The nanobody covered a patch of strands and adjoining loops on its target, a GIY-YIG nuclease family protein from Bacteroidota. Aromatic and aliphatic side chains made up much of this surface, with several lysines among them. Every structure and outcome here came from computation, and none was measured.

The target sequence: MKKPTPFDFLLDYLPATVVIKPAIGMYYIYFEGKIVLIFRKVNKNPQHNGIWIASKREDHAGLKAEIPAVTDFEFGKDEAFEPNWLQLKDGHEDFEEAAIALCELVTRRDKRIGKETKKAALLTNYRINS

The starting nanobody: EVQLVESGGGVVQPGRSLRLSCAASGFTLDDYYMHWVRQAPGKGLEWIGNINPVDETYYNPSLKSLVTISRDDSTNTLYLQMNSLRAEDTAIYYCARGYPGSVSTNPSAFASWGKGTLVTVSS

Backbone model:
């Protein structure tokens, strides 16, 4: 039975084995020992709604070039510490096409997306350092 | 109801280490960005660092080598480890909960706060 998530059309483009952990309008998507995506739809600060993509800084330029709707976070003064994340805003006119492309990259296990964590390994029953 | 209760403060000699605790109730710590903030006498709030739901930690650059934030999910408790304490580390130390999905380090943007625990570093 599908869990109620925002952007639920995207679930058809993700592996069936993803683990989705909801947290008050945030939906953390884990796959094979990695946090890969966050789906965000929260009434407060709606300018940050959409998809957050786990990605090391070294891979950001390549992902943004491949999927131009993907951007750096737009943080106010004193809000930004350099996270390993990119965003795709749900208000972008190409949101659905870009979001599908991101989910397909996850499915293909693109190395530019995802961060291995102990929590992700536990939630996905995945062996760390395989 | 959301509650955050700091403990572990007190008088400590310079050069020593101290671990502060923040017991949370009414919510699960690993669903939120959790922060440590301090306020020295006569000074403004100083953000120390955070830990996010995916175990990433980020620290104020001026404090990075002196502090470590960790979380024990089995006890729903947040920790701040402080090493090589100095007189200038005397402050009230607070834990705070950020909004879901917020990356803000500005204390004015934090949703819930503990009442603080006083650390006095004195010879």

Numbering is sequential along each chain and follows no antibody scheme. In the binder's CDR1, Asp30 formed salt bridges with target Lys21 and Lys119, and Asp31 also paired with Lys21. In CDR2, Pro53 and Val54 rested on target Tyr28, while CDR3 reached target Ile24, Trp52 and Phe75. Each mutant was made from the best design so far, the baseline, and its changes were kept only if it did better.

## Positions 56 and 104

Carrying glutamine in place of Glu56 and histidine in place of Ser104, the binder was predicted to be greatly impaired in binding. Glu56 had hydrogen-bonded to target Trp85 and formed a salt bridge with Lys115, whereas Ser104 only grazed target Asp78 and Glu79. Glutamine cannot make that salt bridge, but the mutant had no reliable docked position, and neither change could be singled out.

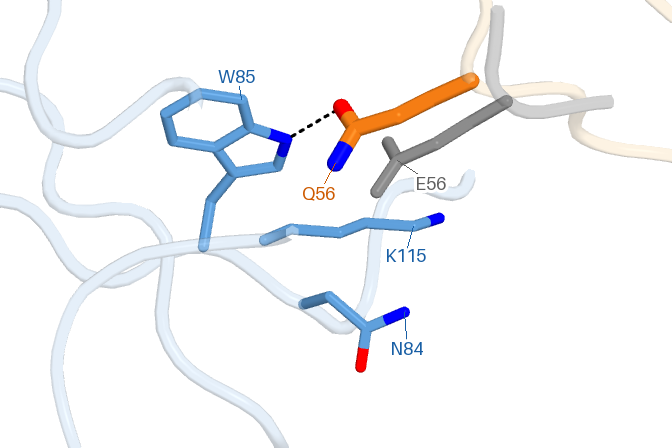
Glutamine (orange) in place of binder Glu56 (gray), with target Asn84, Trp85 and Lys115 in blue. In every panel, a dashed line is a polar contact in that particular model; the text goes by what most predictions agree on, which may be fewer bonds.

## Position 101

With aspartate in place of Gly101, the baseline was expected to remain the better binder. The glycine had lightly touched target Met26 and Arg40. Aspartate brushed Arg40, Asn45 and His48 without forming a salt bridge, so I suspect it brought a charge into the interface for little return.

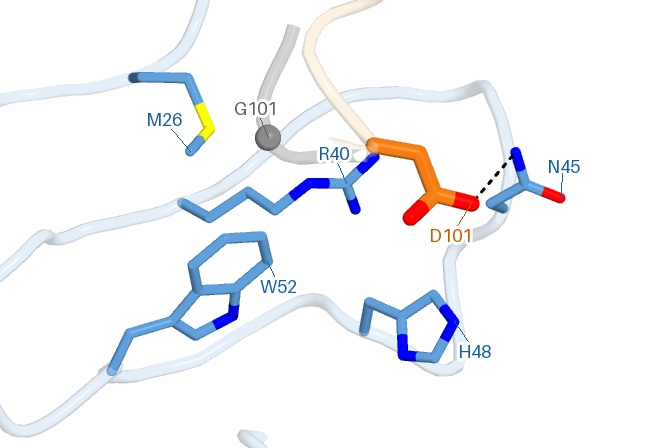
Aspartate in place of binder Gly101, with target Met26, Arg40, Asn45 and His48.

## Positions 100 and 104

The way I saw it, phenylalanine in place of Pro100 with histidine in place of Ser104 was a large loss for predicted binding. Pro100 had rested against target Ile24, and Ser104 sat at the fringe of the interface. Both replacements added bulk, and losing proline may have loosened CDR3, but the complex was too uncertain to show new contacts.

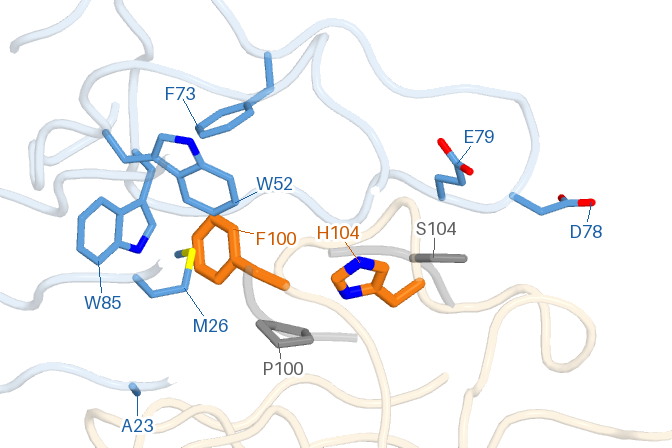
Phenylalanine and histidine in place of binder Pro100 and Ser104, laid onto the earlier pose, with target Ala23, Met26, Asp78 and Glu79.

## Positions 55 and 102

In the modelled complex, glutamine in place of Asp55 with leucine in place of Ser102 sharply reduced affinity. Asp55 had scarcely reached target Lys119, and Ser102 had no consistent partner. The mutant could not be placed with confidence, and those sparse original contacts did not explain the loss.

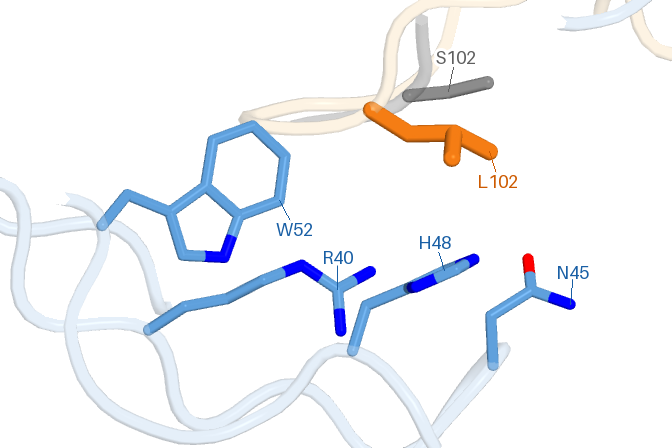
Leucine in place of binder Ser102, laid onto the earlier pose, with target Arg40, Asn45, His48 and Trp52.

## Position 104

The computed interface with glycine in place of Ser104 was worse than the baseline's. The serine's light touch on target Asp78 and Glu79 disappeared, and neighbouring binder Thr105 lost its hydrogen bonds to the Asp78 backbone. Glycine may have made this stretch of CDR3 too mobile.

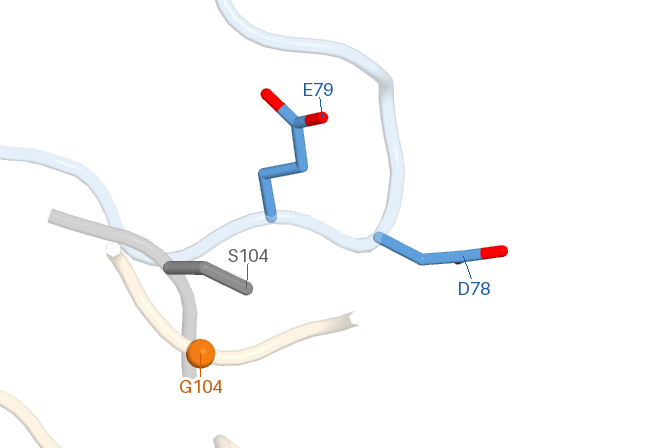
Glycine in place of binder Ser104, with target Asp78 and Glu79.

## Positions 30 and 104

Per the model, binding with tyrosine in place of both Asp30 and Ser104 moved steeply downward. No dependable pose emerged. Tyrosine could not have kept the salt bridges from Asp30 to target Lys21 and Lys119, and a ring at binder position 104 may have crowded the target loop around Asp78. Either could have been responsible.

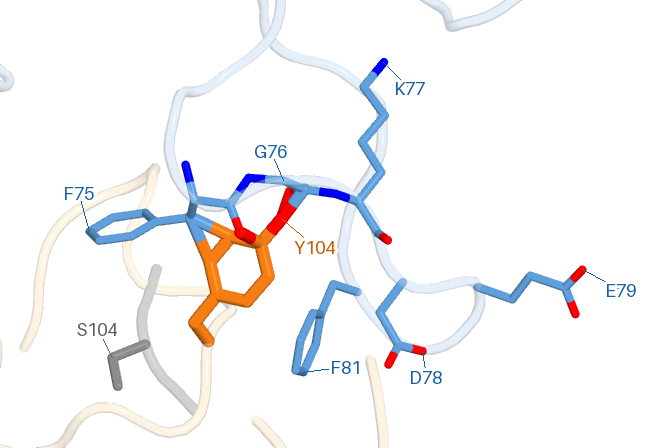
Tyrosine in place of binder Ser104, with target Phe75, Asp78, Glu79 and Phe81.

## Position 105

Carrying arginine in place of Thr105, the binder was essentially unchanged in predicted binding. The main-chain hydrogen bond to target Asp78 survived, while the bond from the threonine hydroxyl gave way to packing against target Glu79 and Ala80. It looked like an even trade, and threonine stayed.

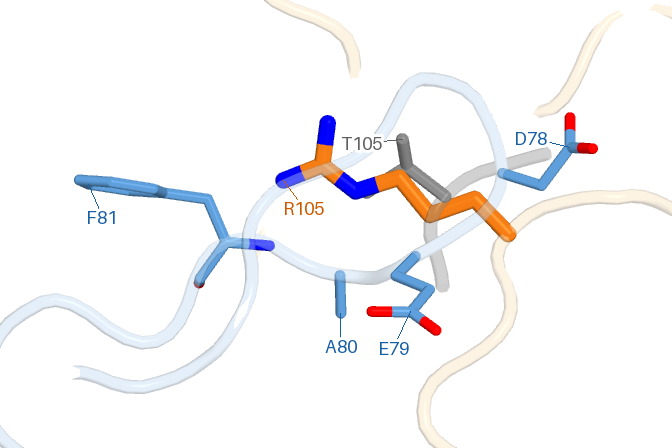
Arginine in place of binder Thr105, with target Asp78, Glu79, Ala80 and Phe81.

## Position 103

With proline in place of Val103, the mutant was expected to outperform the baseline. Proline lay against target Trp52 and Phe75, as valine had, but the binder shifted. Its Thr105 lost the hydrogen bonds to target Asp78, and its Asp30 lost a backbone hydrogen bond to target Lys119.

Those losses hardly explained a gain. Perhaps proline stiffened the loop while still offering a compact nonpolar surface to the aromatic rings. Pro103 was carried forward in the new baseline.

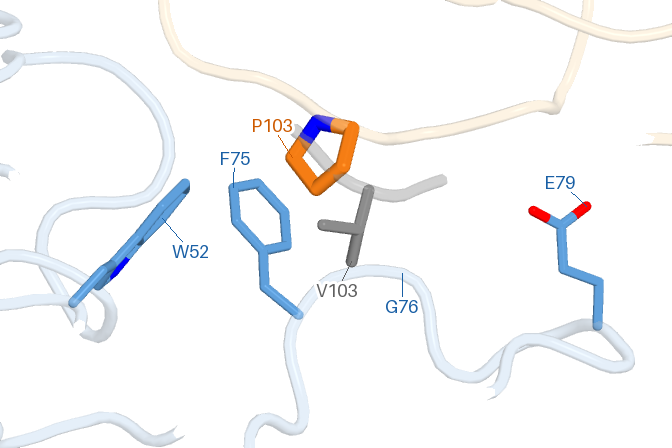
Proline in place of binder Val103, with target Trp52 and Phe75.

## Positions 58 and 103

As I read it, phenylalanine in place of both Tyr58 and Pro103 was a heavy loss for modelled binding. Binder position 58 kept target Phe81 and added Glu82 and Pro83. In a shifted pose, Phe103 kept target Trp52 but left Phe75, reaching His48, Phe73, Glu79 and Glu82 and making a backbone hydrogen bond with Ala80. The larger ring may have displaced the loop from a better fit, although the two changes were not separated.

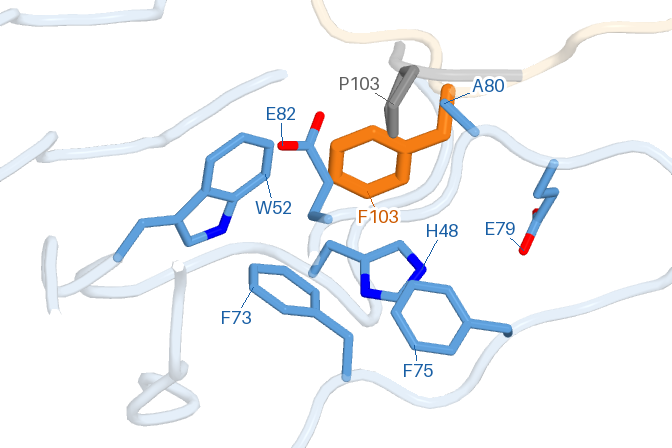
Phenylalanine in place of binder Pro103, with target His48, Trp52, Phe73 and Phe75.

## Positions 99 and 102

For the complex, glycine in place of Tyr99 with threonine in place of Ser102 was predicted to lower affinity greatly. In this baseline, Tyr99 leaned on target Lys44 and Ser102 on target Phe75. Glycine held no lasting contact, and threonine only skimmed target Arg40 and Asn45. New contacts from binder Tyr58 to target Glu82 and from binder Thr105 to target Ala80 apparently did not compensate.

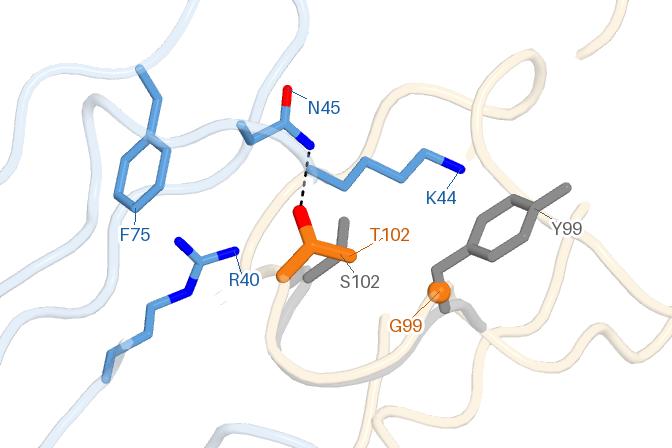
Glycine and threonine in place of binder Tyr99 and Ser102, with target Arg40, Lys44, Asn45 and Phe75.

## Position 31

The computed interface with arginine in place of Asp31 was far worse than the baseline's. Arginine kept the packing against target Ala23 and found a hydrogen bond to the Pro22 backbone, but the salt bridge to Lys21 was gone. Replacing that lysine's acidic partner with a positive charge was the likely cost.

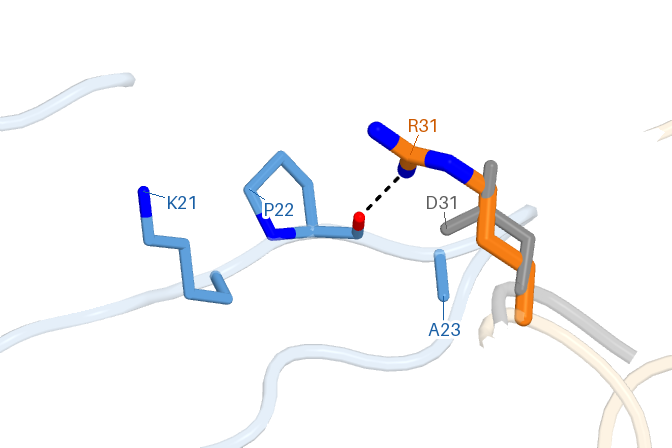
Arginine in place of binder Asp31, with target Lys21, Pro22 and Ala23.

## Position 102

According to the model, binding with glycine in place of Ser102 fell far below the baseline. Serine had sat against target Phe75, and the mutant gave no trustworthy pose. Losing that contact while freeing the backbone may have unsettled CDR3.

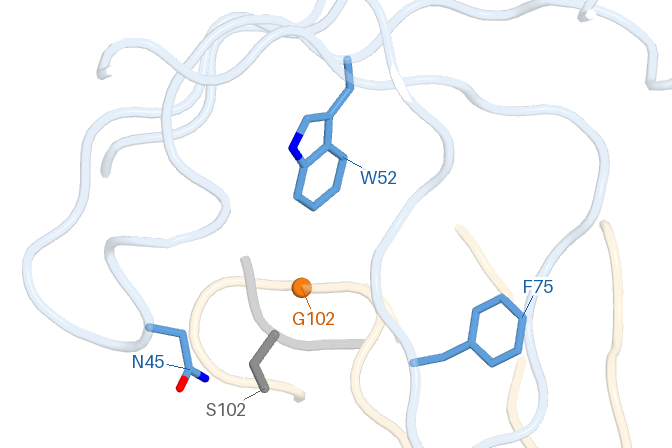
Glycine in place of binder Ser102, with target Asn45, Trp52 and Phe75.

## Position 99

Carrying asparagine in place of Tyr99, the binder was impaired in predicted binding. The shorter, polar side chain hardly reached target Lys44, where the ring had packed, and the lost surface may have mattered. Elsewhere, binder Pro103 gained a backbone hydrogen bond to target Ala80. Target Glu82 gained a hydrogen bond from binder Tyr33, but also came close to the like charge of binder Glu56.

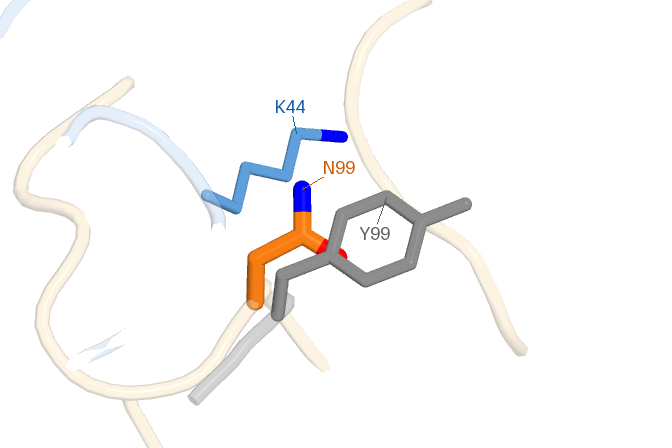
Asparagine in place of binder Tyr99, with target Lys44.

## Positions 55 and 101

With glutamate in place of Asp55 and glutamine in place of Gly101, the baseline was expected to be much the better binder. Position 55 still only brushed target Lys119. Gly101 had made a backbone hydrogen bond to target Arg40, whereas glutamine packed against Met26, Arg40 and Val42. The pose shifted, taking binder Asp31 off target Ala23 and binder Tyr99 off target Lys44, though CDR3 gained backbone hydrogen bonds farther along. Making room for glutamine may have driven the move.

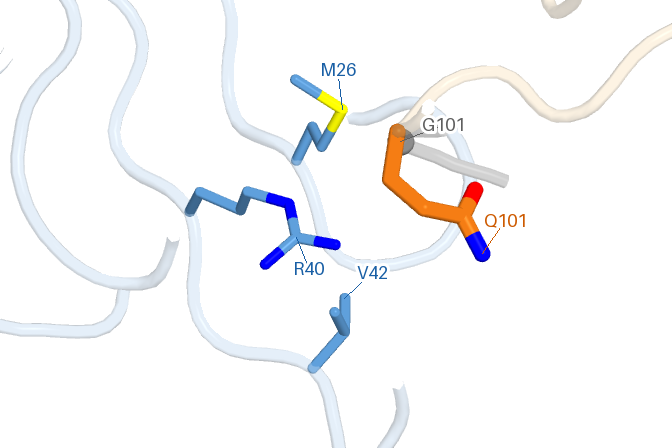
Glutamine in place of binder Gly101, with target Met26, Arg40 and Val42.

## Positions 31 and 102

To my eye, serine in place of Asp31 with arginine in place of Ser102 was a major loss for predicted binding. Serine removed a charge that had paired with target Lys21, and arginine put a long cation where a small residue had met target Phe75. Both were plausible liabilities, but there was no credible pose to inspect.

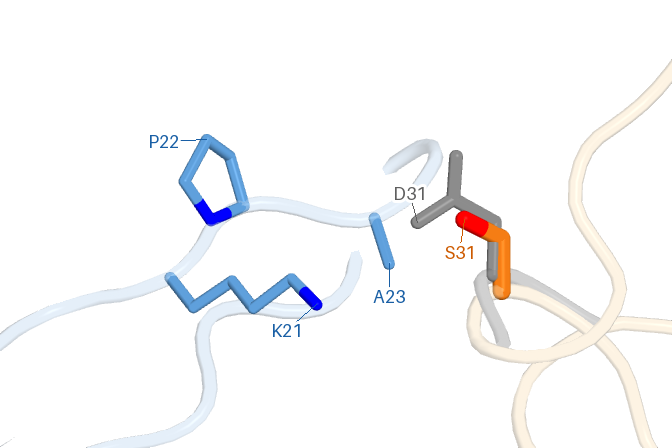
Serine in place of binder Asp31, with target Lys21, Pro22 and Ala23.

## Positions 33 and 99

In the modelled complex, aspartate in place of Tyr33 with histidine in place of Tyr99 greatly enhanced affinity. Tyr33 had only grazed target Trp52, and aspartate made no persistent contact. Histidine exchanged the packing of Tyr99 on target Lys44 for Ile24 and Val42.

The smaller ring may have fitted that nonpolar patch well, or removing Tyr33 may have given CDR3 room to settle. Neither change was tried alone, so the credit belonged to the pair. Both joined Pro103 in the new baseline.

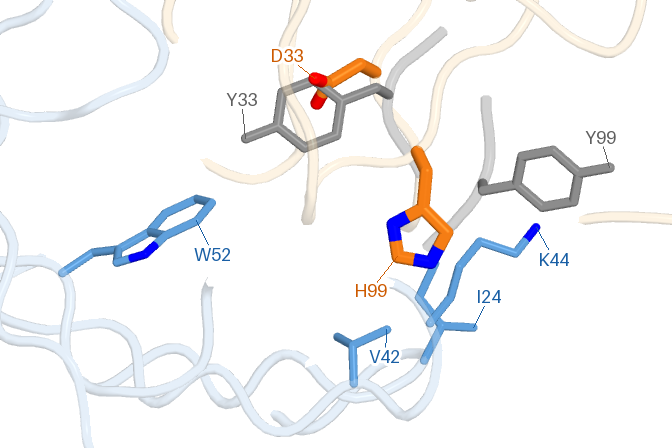
Aspartate and histidine in place of binder Tyr33 and Tyr99, with target Ile24, Val42, Lys44 and Trp52.

## Position 59

The computed interface with methionine in place of Tyr59 was about equal to the baseline's. Tyrosine had just reached target Ala80, and methionine had no regular partner, so there seemed little to gain or lose. Tyrosine was retained.

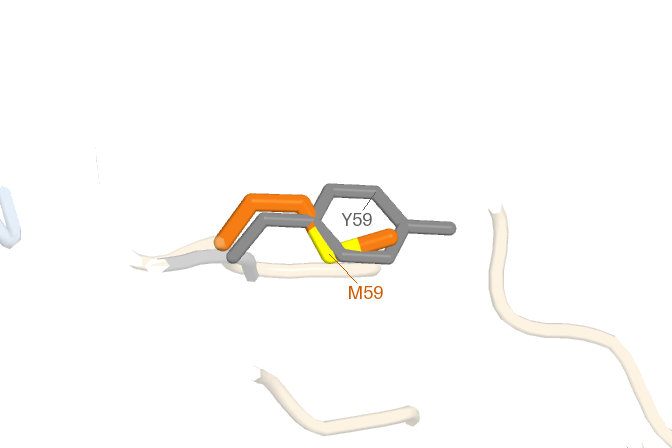
Methionine in place of binder Tyr59, with no target residue near enough to draw.

## Positions 56 and 103

Per the model, binding with leucine in place of Glu56 and methionine in place of Pro103 dropped sharply. Leucine nestled among target Trp52, Phe73, Phe75 and Trp85, giving up the hydrogen bond to Trp85 and the salt bridge to Lys115. Methionine kept target Trp52 and Phe75 and extended to Arg40, Asn45 and His48.

The binder shifted, and its CDR1 lost the Asp30 salt bridge to target Lys21, along with packing on target Ala23 and Ile24. The added nonpolar contact seemed a poor exchange for those anchors.

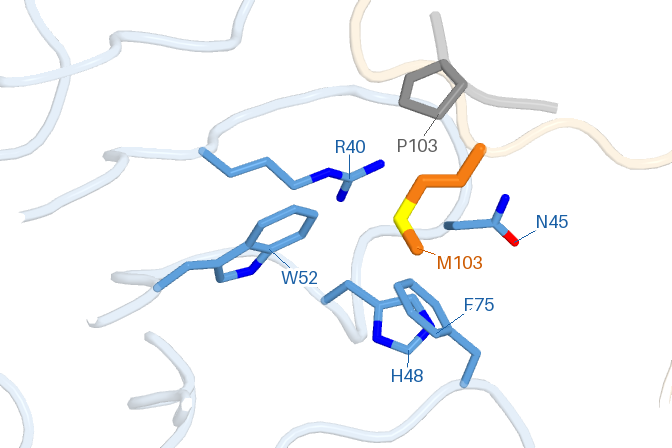
Methionine in place of binder Pro103, with the old binder laid onto the new pose beside target Arg40, Asn45, His48, Trp52 and Phe75.

## What the target asked of a binder

The best design carried aspartate in place of Tyr33, histidine in place of Tyr99 and proline in place of Val103, and was predicted to bind far better than the starting nanobody.

Its sequence: EVQLVESGGGVVQPGRSLRLSCAASGFTLDDYDMHWVRQAPGKGLEWIGNINPVDETYYNPSLKSLVTISRDDSTNTLYLQMNSLRAEDTAIYYCARGHPGSPSTNPSAFASWGKGTLVTVSS

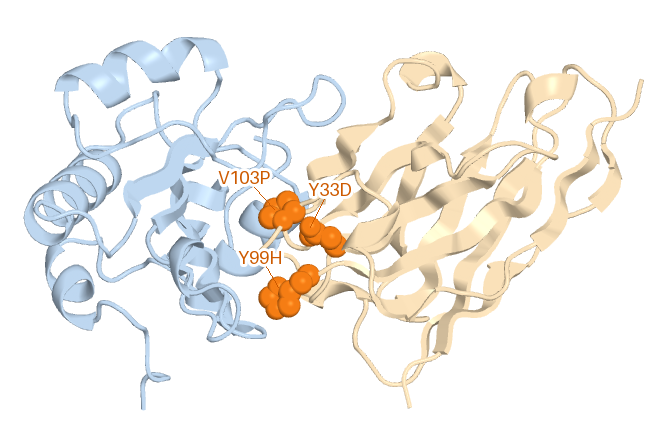
The final complex, with the target pale blue, the binder pale orange and the changed binder side chains Asp33, His99 and Pro103 as orange spheres.

The predictions favored acidic side chains facing the target's lysines. Binder Asp30 paired with target Lys21 and Lys119, and binder Glu56 with target Lys115 while hydrogen-bonding to Trp85, though both acids were replaced only alongside other changes. Binder position 31 preferred aspartate to arginine, even if its contact in the final complex was with target Ala23.

The nonpolar part of the interface rested on binder Pro53 and Val54 against target Tyr28, binder Tyr58 and Thr105 against target Phe81, and binder Tyr32 and Pro100 against target Ile24. In CDR3, the predictions favored compact proline at 103 against target Trp52 and Phe75. They also favored a ring at 99, best as histidine on target Ile24 and Val42 in company with binder Asp33. Between and beside these, the small residues Gly101, Ser102 and Ser104 were never bettered, while binder positions 59 and 105 each tolerated the one change tried.

The predictions argued against a positive charge opposite target Lys21, glycine in place of either of those serines, and aspartate at binder position 101. Less directly, since the evidence came from paired changes, they also argued against bulky side chains from 101 to 104, which fared poorly even when they touched more of the target.